# Interface mutations in a minibinder against ribosomal protein bS6

The target is small ribosomal subunit protein bS6 from Actinomycetota.

Target sequence: MTKGGDAVLRQYELMTIHRPELTEGEYQQKVSELSEFLANQGAVNHETDSWGKRRLAYKIDHVSEGYYTVSRFESAPAAVDALRRVLSLADDVLRHKVVRPES

Starting binder sequence: MSLREEMEEMVKEARKLIKLVKGADPEMAKKLEKMLKKLEEMAENFDEEGYEEFEFIYMRLVWRGKRALRLAAQ

In silico complex, binder last:
Amino acid sequence: MTKGGDAVLRQYELMTIHRPELTEGEYQQKVSELSEFLANQGAVNHETDSWGKRRLAYKIDHVSEGYYTVSRFESAPAAVDALRRVLSLADDVLRHKVVRPES
Amino acid sequence: MSLREEMEEMVKEARKLIKLVKGADPEMAKKLEKMLKKLEEMAENFDEEGYEEFEFIYMRLVWRGKRALRLAAQ
Repeated sequence: MTKGGDAVLRQYELMTIHRPELTEGEYQQKVSELSEFLANQGAVNHETDSWGKRRLAYKIDHVSEGYYTVSRFESAPAAVDALRRVLSLADDVLRHKVVRPES
Repeated sequence: MSLREEMEEMVKEARKLIKLVKGADPEMAKKLEKMLKKLEEMAENFDEEGYEEFEFIYMRLVWRGKRALRLAAQ
């Protein structure tokens, strides 16, 4: 029996900046909700690194701080399209960016 | 501190990280050096509207570098 590779998953890096008004607990809940969303879209191998609150060098809406998160996951491209839409509508997300890492 | 000065400090921190990565994962260090050159160009040719992309590349560089050091320590 030959091994088949039916799904094409690609690696992506996600960066988000969340509003500083969130408590640490609220922030962690938002990150967990994103992880759940990605899992429901079929993403796997999700790694997250929370940098905590950092000063913004470029202010957004009079905000001078934000929670910085960097993560990596593997998914089909359609999951990334859905993720971008959700993040664009999230009131608590100041910035987001998703890219394919290039070697 | 001005935005440009903050960008220059971020470049300095990236250089320090890459020196550590070079000792642990030379192949990753080479990839990070390419990213560092891009950051250096952007800092030199400062454009405030380009800061978001600069920060993005910096965050990726730092995350990859820290990950490489973490994996080498296992």

All structures and outcomes described here are computational predictions, and none has been measured.

## 1. R60E

The R60E mutant is predicted to bind more weakly than the starting design. In binder helix 3, R60 forms a salt bridge with target E13 and lies against M15 and V99. The mutant cannot be placed on the target with confidence, plausibly because glutamate turns the attraction to E13 into repulsion. R60 is retained.

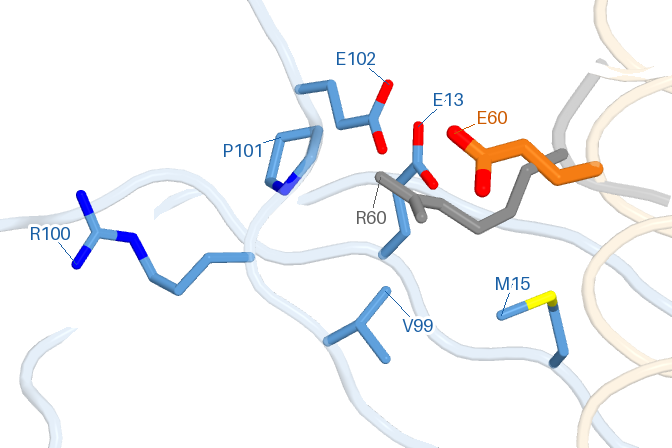
R60E near target E13, M15 and V99, with the old side chain in gray, the new one in orange and target residues in blue. Dashes in these pictures mark polar contacts in a single prediction; the text counts only contacts that most of the models share.

## 2. E55A

E55A is far inferior to the starting design by the score and is discarded. Binder E55, in helix 3, both hydrogen-bonds to target Y68 and rests against it. With alanine, no reliable binding mode emerges, which suggests that this position needs a side chain long enough to reach the tyrosine.

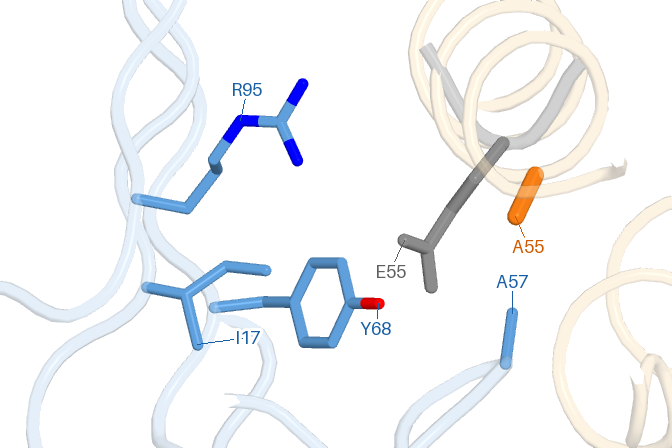
E55A with target I17, A57, Y68 and R95.

## 3. R64K

R64K leaves predicted binding about where it started. Lysine at this helix 3 position preserves both the positive charge and the salt bridge to target E13, so it appears to be an equivalent substitute. The binder keeps R64.

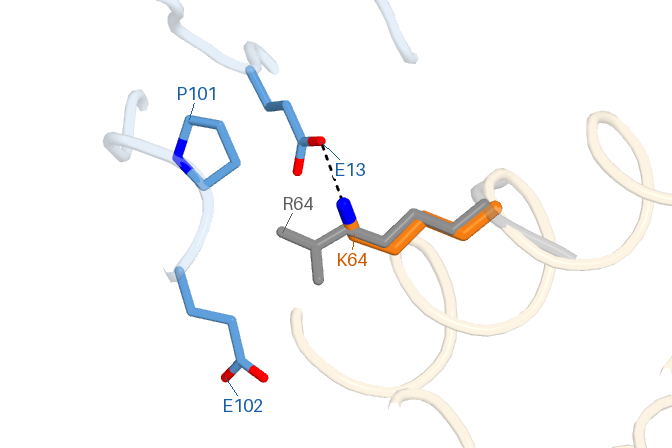
R64K beside target E13, P101 and E102.

## 4. K31T

By the score, K31T is on a par with the starting design, and it is not adopted. K31 in binder helix 2 touches S103, the target's last residue, whereas threonine makes no persistent contact. This peripheral interaction seems to contribute little.

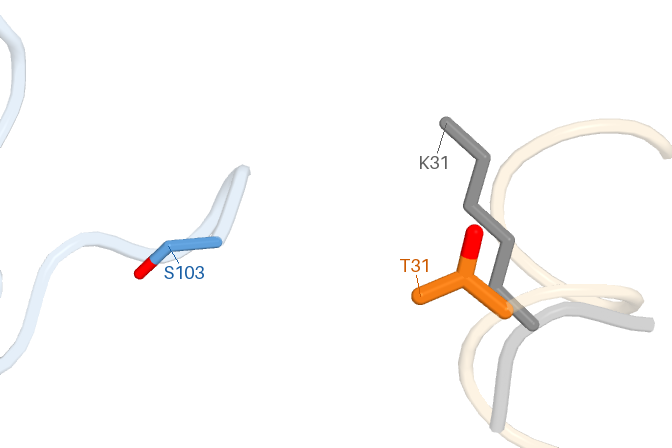
K31T and target S103.

## 5. E6A

The E6A mutant is predicted to bind about as tightly as the starting design. E6 in binder helix 1 forms a salt bridge with target R55 and lies against A57. Alanine only grazes A57, and binder E48 also loses contact with target Y58. These interactions appear dispensable, but removing them brings no gain, so E6 stays.

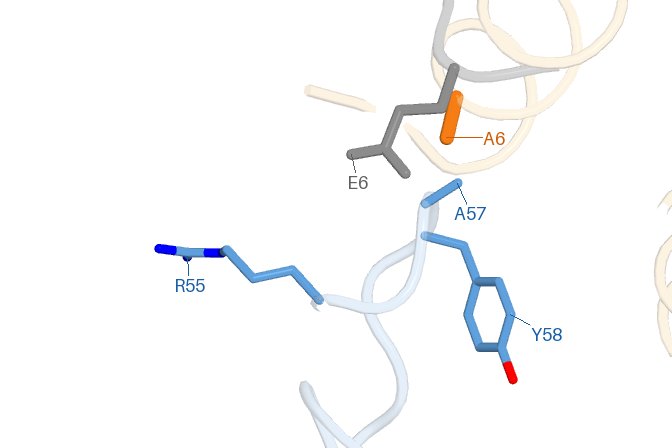
E6A with target R55, A57 and Y58.

## 6. E55R

E55R scores about the same as the starting design and is set aside. Like glutamate, the arginine contacts and hydrogen-bonds to target Y68, and it adds a hydrogen bond to the backbone of target R55. Binder E52 trades its salt bridge with target R95 for a hydrogen bond to Y68, while binder F56 loses target K97. Tolerance of a charge reversal suggests that reach matters more than the sign of the charge here.

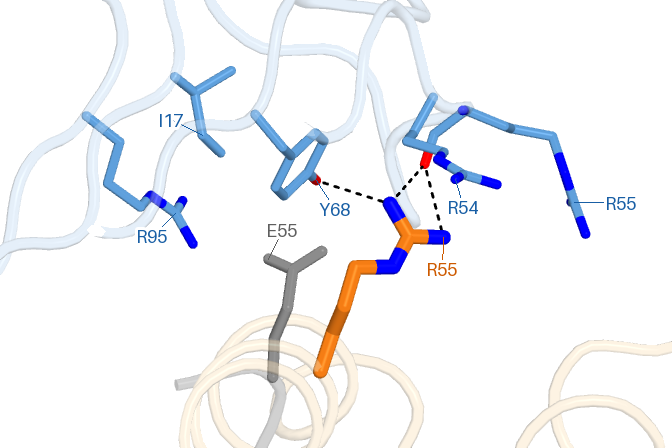
Binder mutation E55R among target R54, R55, Y68 and R95.

## 7. R64N

With R64N, predicted binding is essentially that of the starting design. The salt bridge to target E13 gives way to hydrogen bonds with target E13 and R72, so a neutral polar side chain apparently suffices. The mutation is not carried forward.

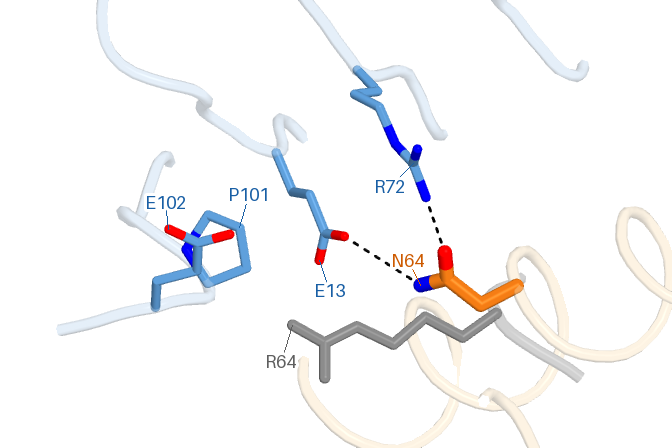
R64N near target E13 and R72.

## 8. E55M

The E55M mutant is predicted to bind more tightly than the starting design and becomes the best design so far. Methionine gives up the hydrogen bond to target Y68 but still lies against that residue and also reaches target R54. Binder R60 gains packing contact with target E13, while binder E48 loses target Y58. A long, nonpolar side chain may cover the tyrosine without the cost of partly burying a charge, which would explain its advantage over glutamate and arginine as well as the much shorter alanine.

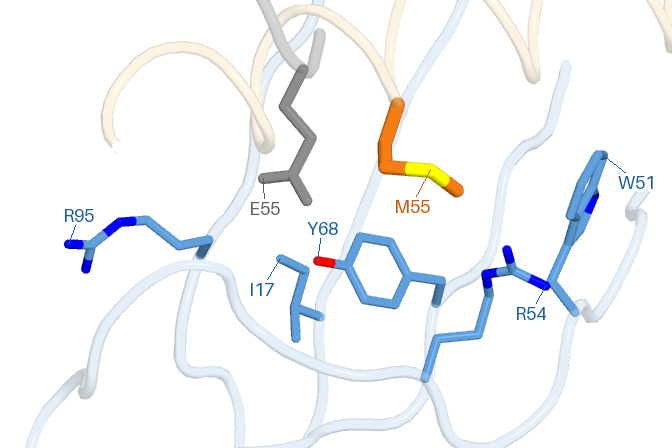
E55M with target W51, R54 and Y68.

## 9. R64Q

Adding R64Q to the E55M design makes little difference to the score. Glutamine replaces the salt bridge to target E13 with a hydrogen bond, and binder F56 picks up contacts with target E13 and L14. As with asparagine, a polar link to E13 seems adequate. The design continues with E55M alone.

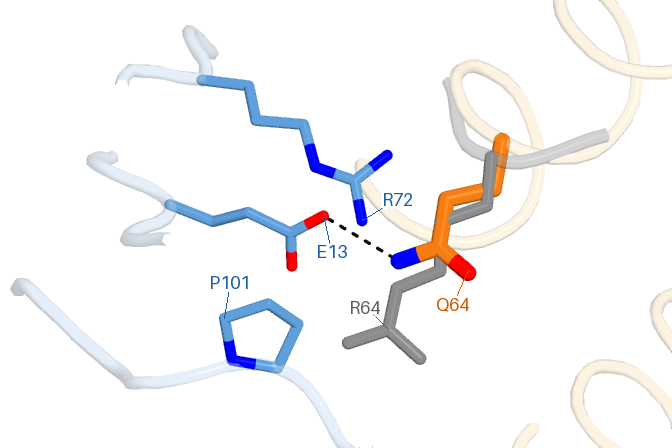
R64Q beside target E13, R72 and P101.

## 10. F56V

Predicted binding is far weaker with F56V than with E55M alone, and the mutation is rejected. F56 in binder helix 3 covers M15, K97 and V99 on the target's strands. The mutant yields no dependable arrangement of the complex. Valine is hydrophobic but probably too small to span this patch, and its β-branching is also less favorable in a helix.

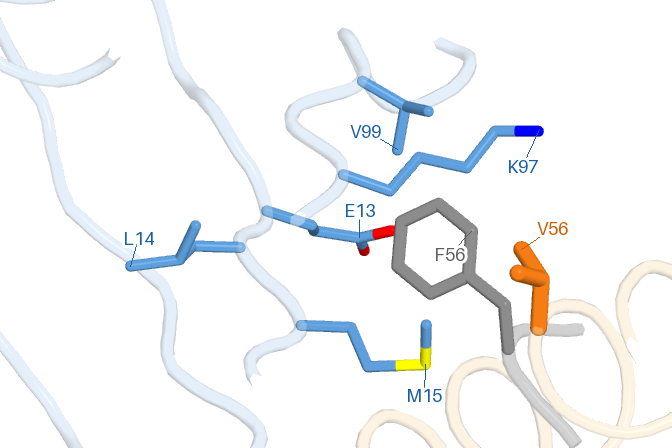
F56V opposite target M15, K97 and V99.

## 11. F56M

F56M is inferior by the score to the E55M design. Methionine holds on to target M15 and V99 but no longer contacts K97. The penalty is smaller than for valine, consistent with a long, flexible chain replacing part of the surface that the aromatic ring provides. F56 is retained.

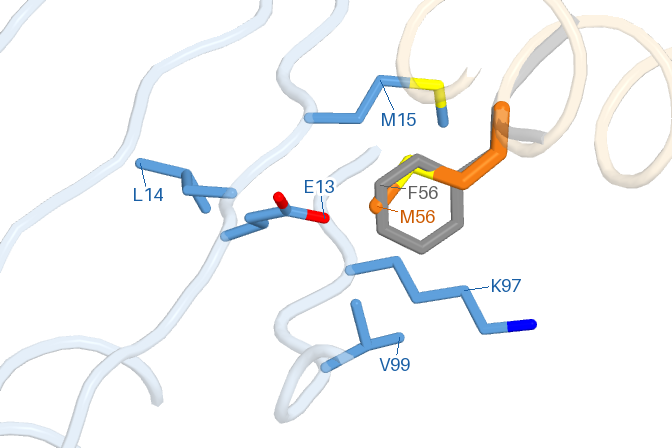
F56M opposite target M15, K97 and V99.

## 12. L3I

L3I has no appreciable effect on the predicted binding of the E55M design and is not kept. At this position near the start of binder helix 1, leucine and isoleucine both touch target R55 and A57, and the difference in branching seems unimportant.

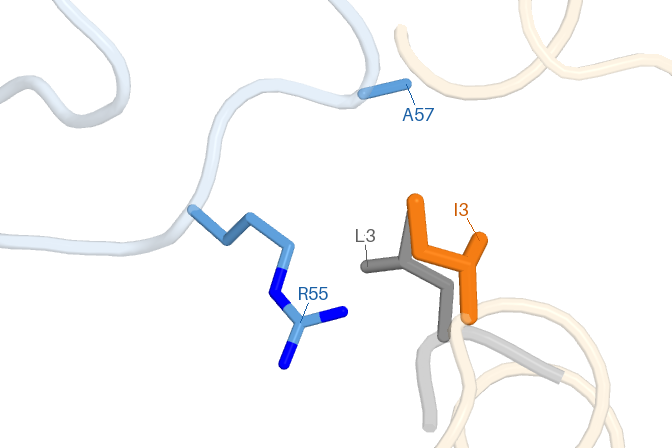
L3I with target R55 and A57.

## 13. E52R

The E52R mutant is predicted to bind more weakly than the best design so far. E52 in binder helix 3 forms a salt bridge with target R95. Arginine still touches R95 and reaches target I17, but it brings like charges together, the likely source of the penalty. Contacts also shift elsewhere: binder Y51 gains target R55 and L56, binder F56 exchanges target V99 for I17, and binder L3 and M59 lose target A57 and M15, respectively. E52 stays.

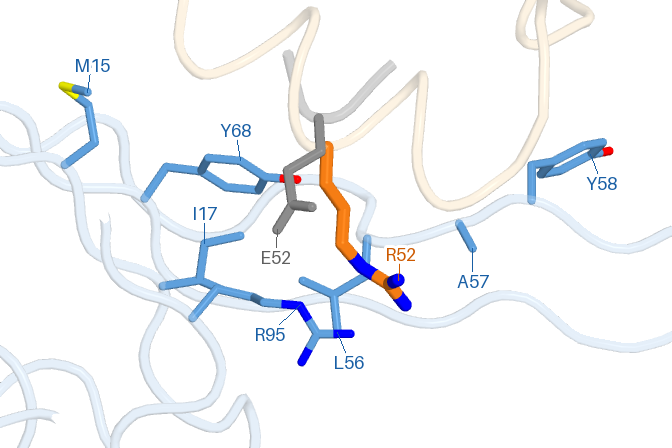
E52R among target M15, I17, Y68 and R95.

## 14. R70Y

By the score, R70Y is comparable to the E55M design. R70, late in binder helix 3, only brushes target E47, and tyrosine finds no lasting partner. The salt bridge between binder R67 and target E47 also disappears, suggesting that little depends on it. The mutation is dropped.

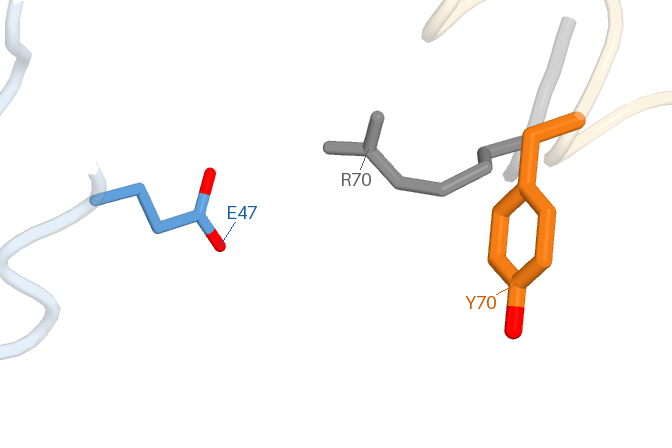
R70Y and target E47.

## 15. W63L

The W63L mutant is predicted to bind far more tightly than the E55M design, making E55M/W63L the best design so far. In binder helix 3, tryptophan lies against target E47, D49 and R72, whereas leucine settles against S71 and R72. Binder K66 now forms a salt bridge with target D49. Farther away, binder Y51 and E52 gain contacts with target R55 and M15, respectively, and binder L3 loses target A57.

The bulky indole may fit poorly over the acidic residues, while the smaller leucine could free D49 for a charged partner and let the helix sit better on the sheet. These changes arrive together, so their separate contributions are unknown.

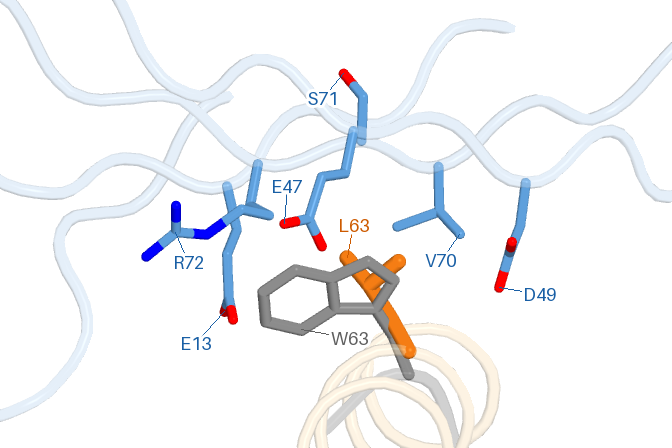
W63L with target E47, D49, S71 and R72.

## 16. L3F

L3F scores about level with E55M/W63L and is not adopted. Binder L3 touches only target R55 in this background, and phenylalanine extends the contact to L56 and A57. Binder E6 gains a salt bridge with target R54, while binder Y51 loses target R55. The contacts do not show why the broader coverage brings no benefit.

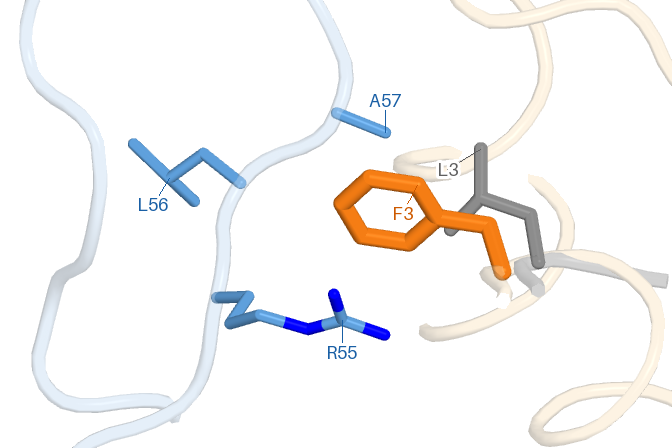
L3F beside target R55, L56 and A57.

## 17. R67I

Predicted binding is little changed when R67I is added to E55M/W63L. R67 in binder helix 3 pairs with target E47 but also lies against the like-charged target R72. Isoleucine simply rests on E47. Losing an attraction and a repulsion together may roughly balance out, and R67 is retained.

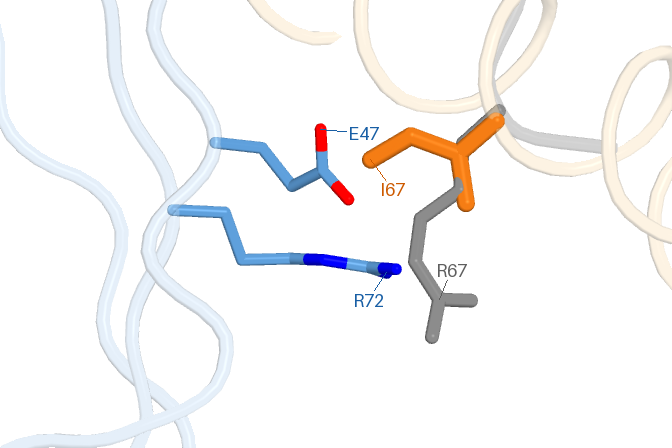
R67I near target E47 and R72.

## 18. Y51F

Y51F is neither superior nor inferior by the score to the best design so far, and it is not carried forward. Either ring at this helix 3 position contacts target R55, although binder E52 loses target M15 in the mutant. The tyrosine hydroxyl appears unnecessary.

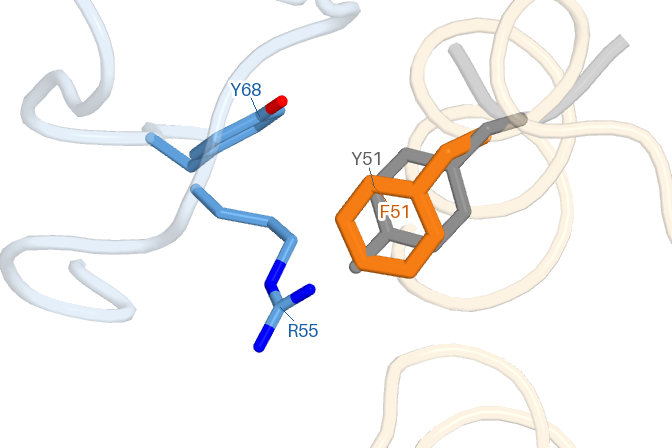
Y51F with target R55 and Y68.

## Final design and target preferences

The best design overall is E55M/W63L, which is far superior to the starting design by the score and has a confidently predicted interface.

Final binder sequence: MSLREEMEEMVKEARKLIKLVKGADPEMAKKLEKMLKKLEEMAENFDEEGYEEFMFIYMRLVLRGKRALRLAAQ

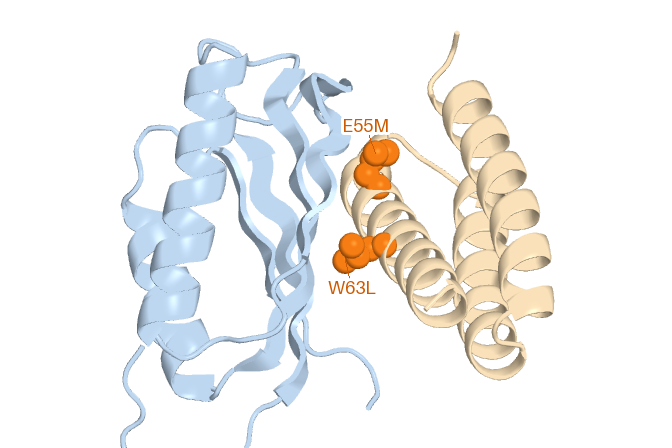
The final complex, with the target in pale blue, the binder in pale orange and binder M55 and L63 as orange spheres.

The predictions favor a binder that lays the largely nonpolar face of helix 3 across the strands of bS6. Position 55 needs a long side chain against target Y68, with methionine the best of those tried. Position 56 prefers phenylalanine over target M15, K97 and V99, while position 63 does much better with leucine, beside target S71 and R72, than with tryptophan. Binder Y58, M59 and V62 complete this face around target W51, although their importance is untested.

Around this core, the predictions favor complementary charges at two positions: arginine at 60 facing target E13, and glutamate at 52 facing target R95. Position 64 accepts each basic or amide side chain tried, all of which keep a polar link to target E13. The substitutions tried at binder positions 3, 6, 31, 51, 67 and 70 matter little. The features to avoid, by these predictions, are short side chains at 55 and 56, a bulky tryptophan at 63, and charge reversals at 52 and 60.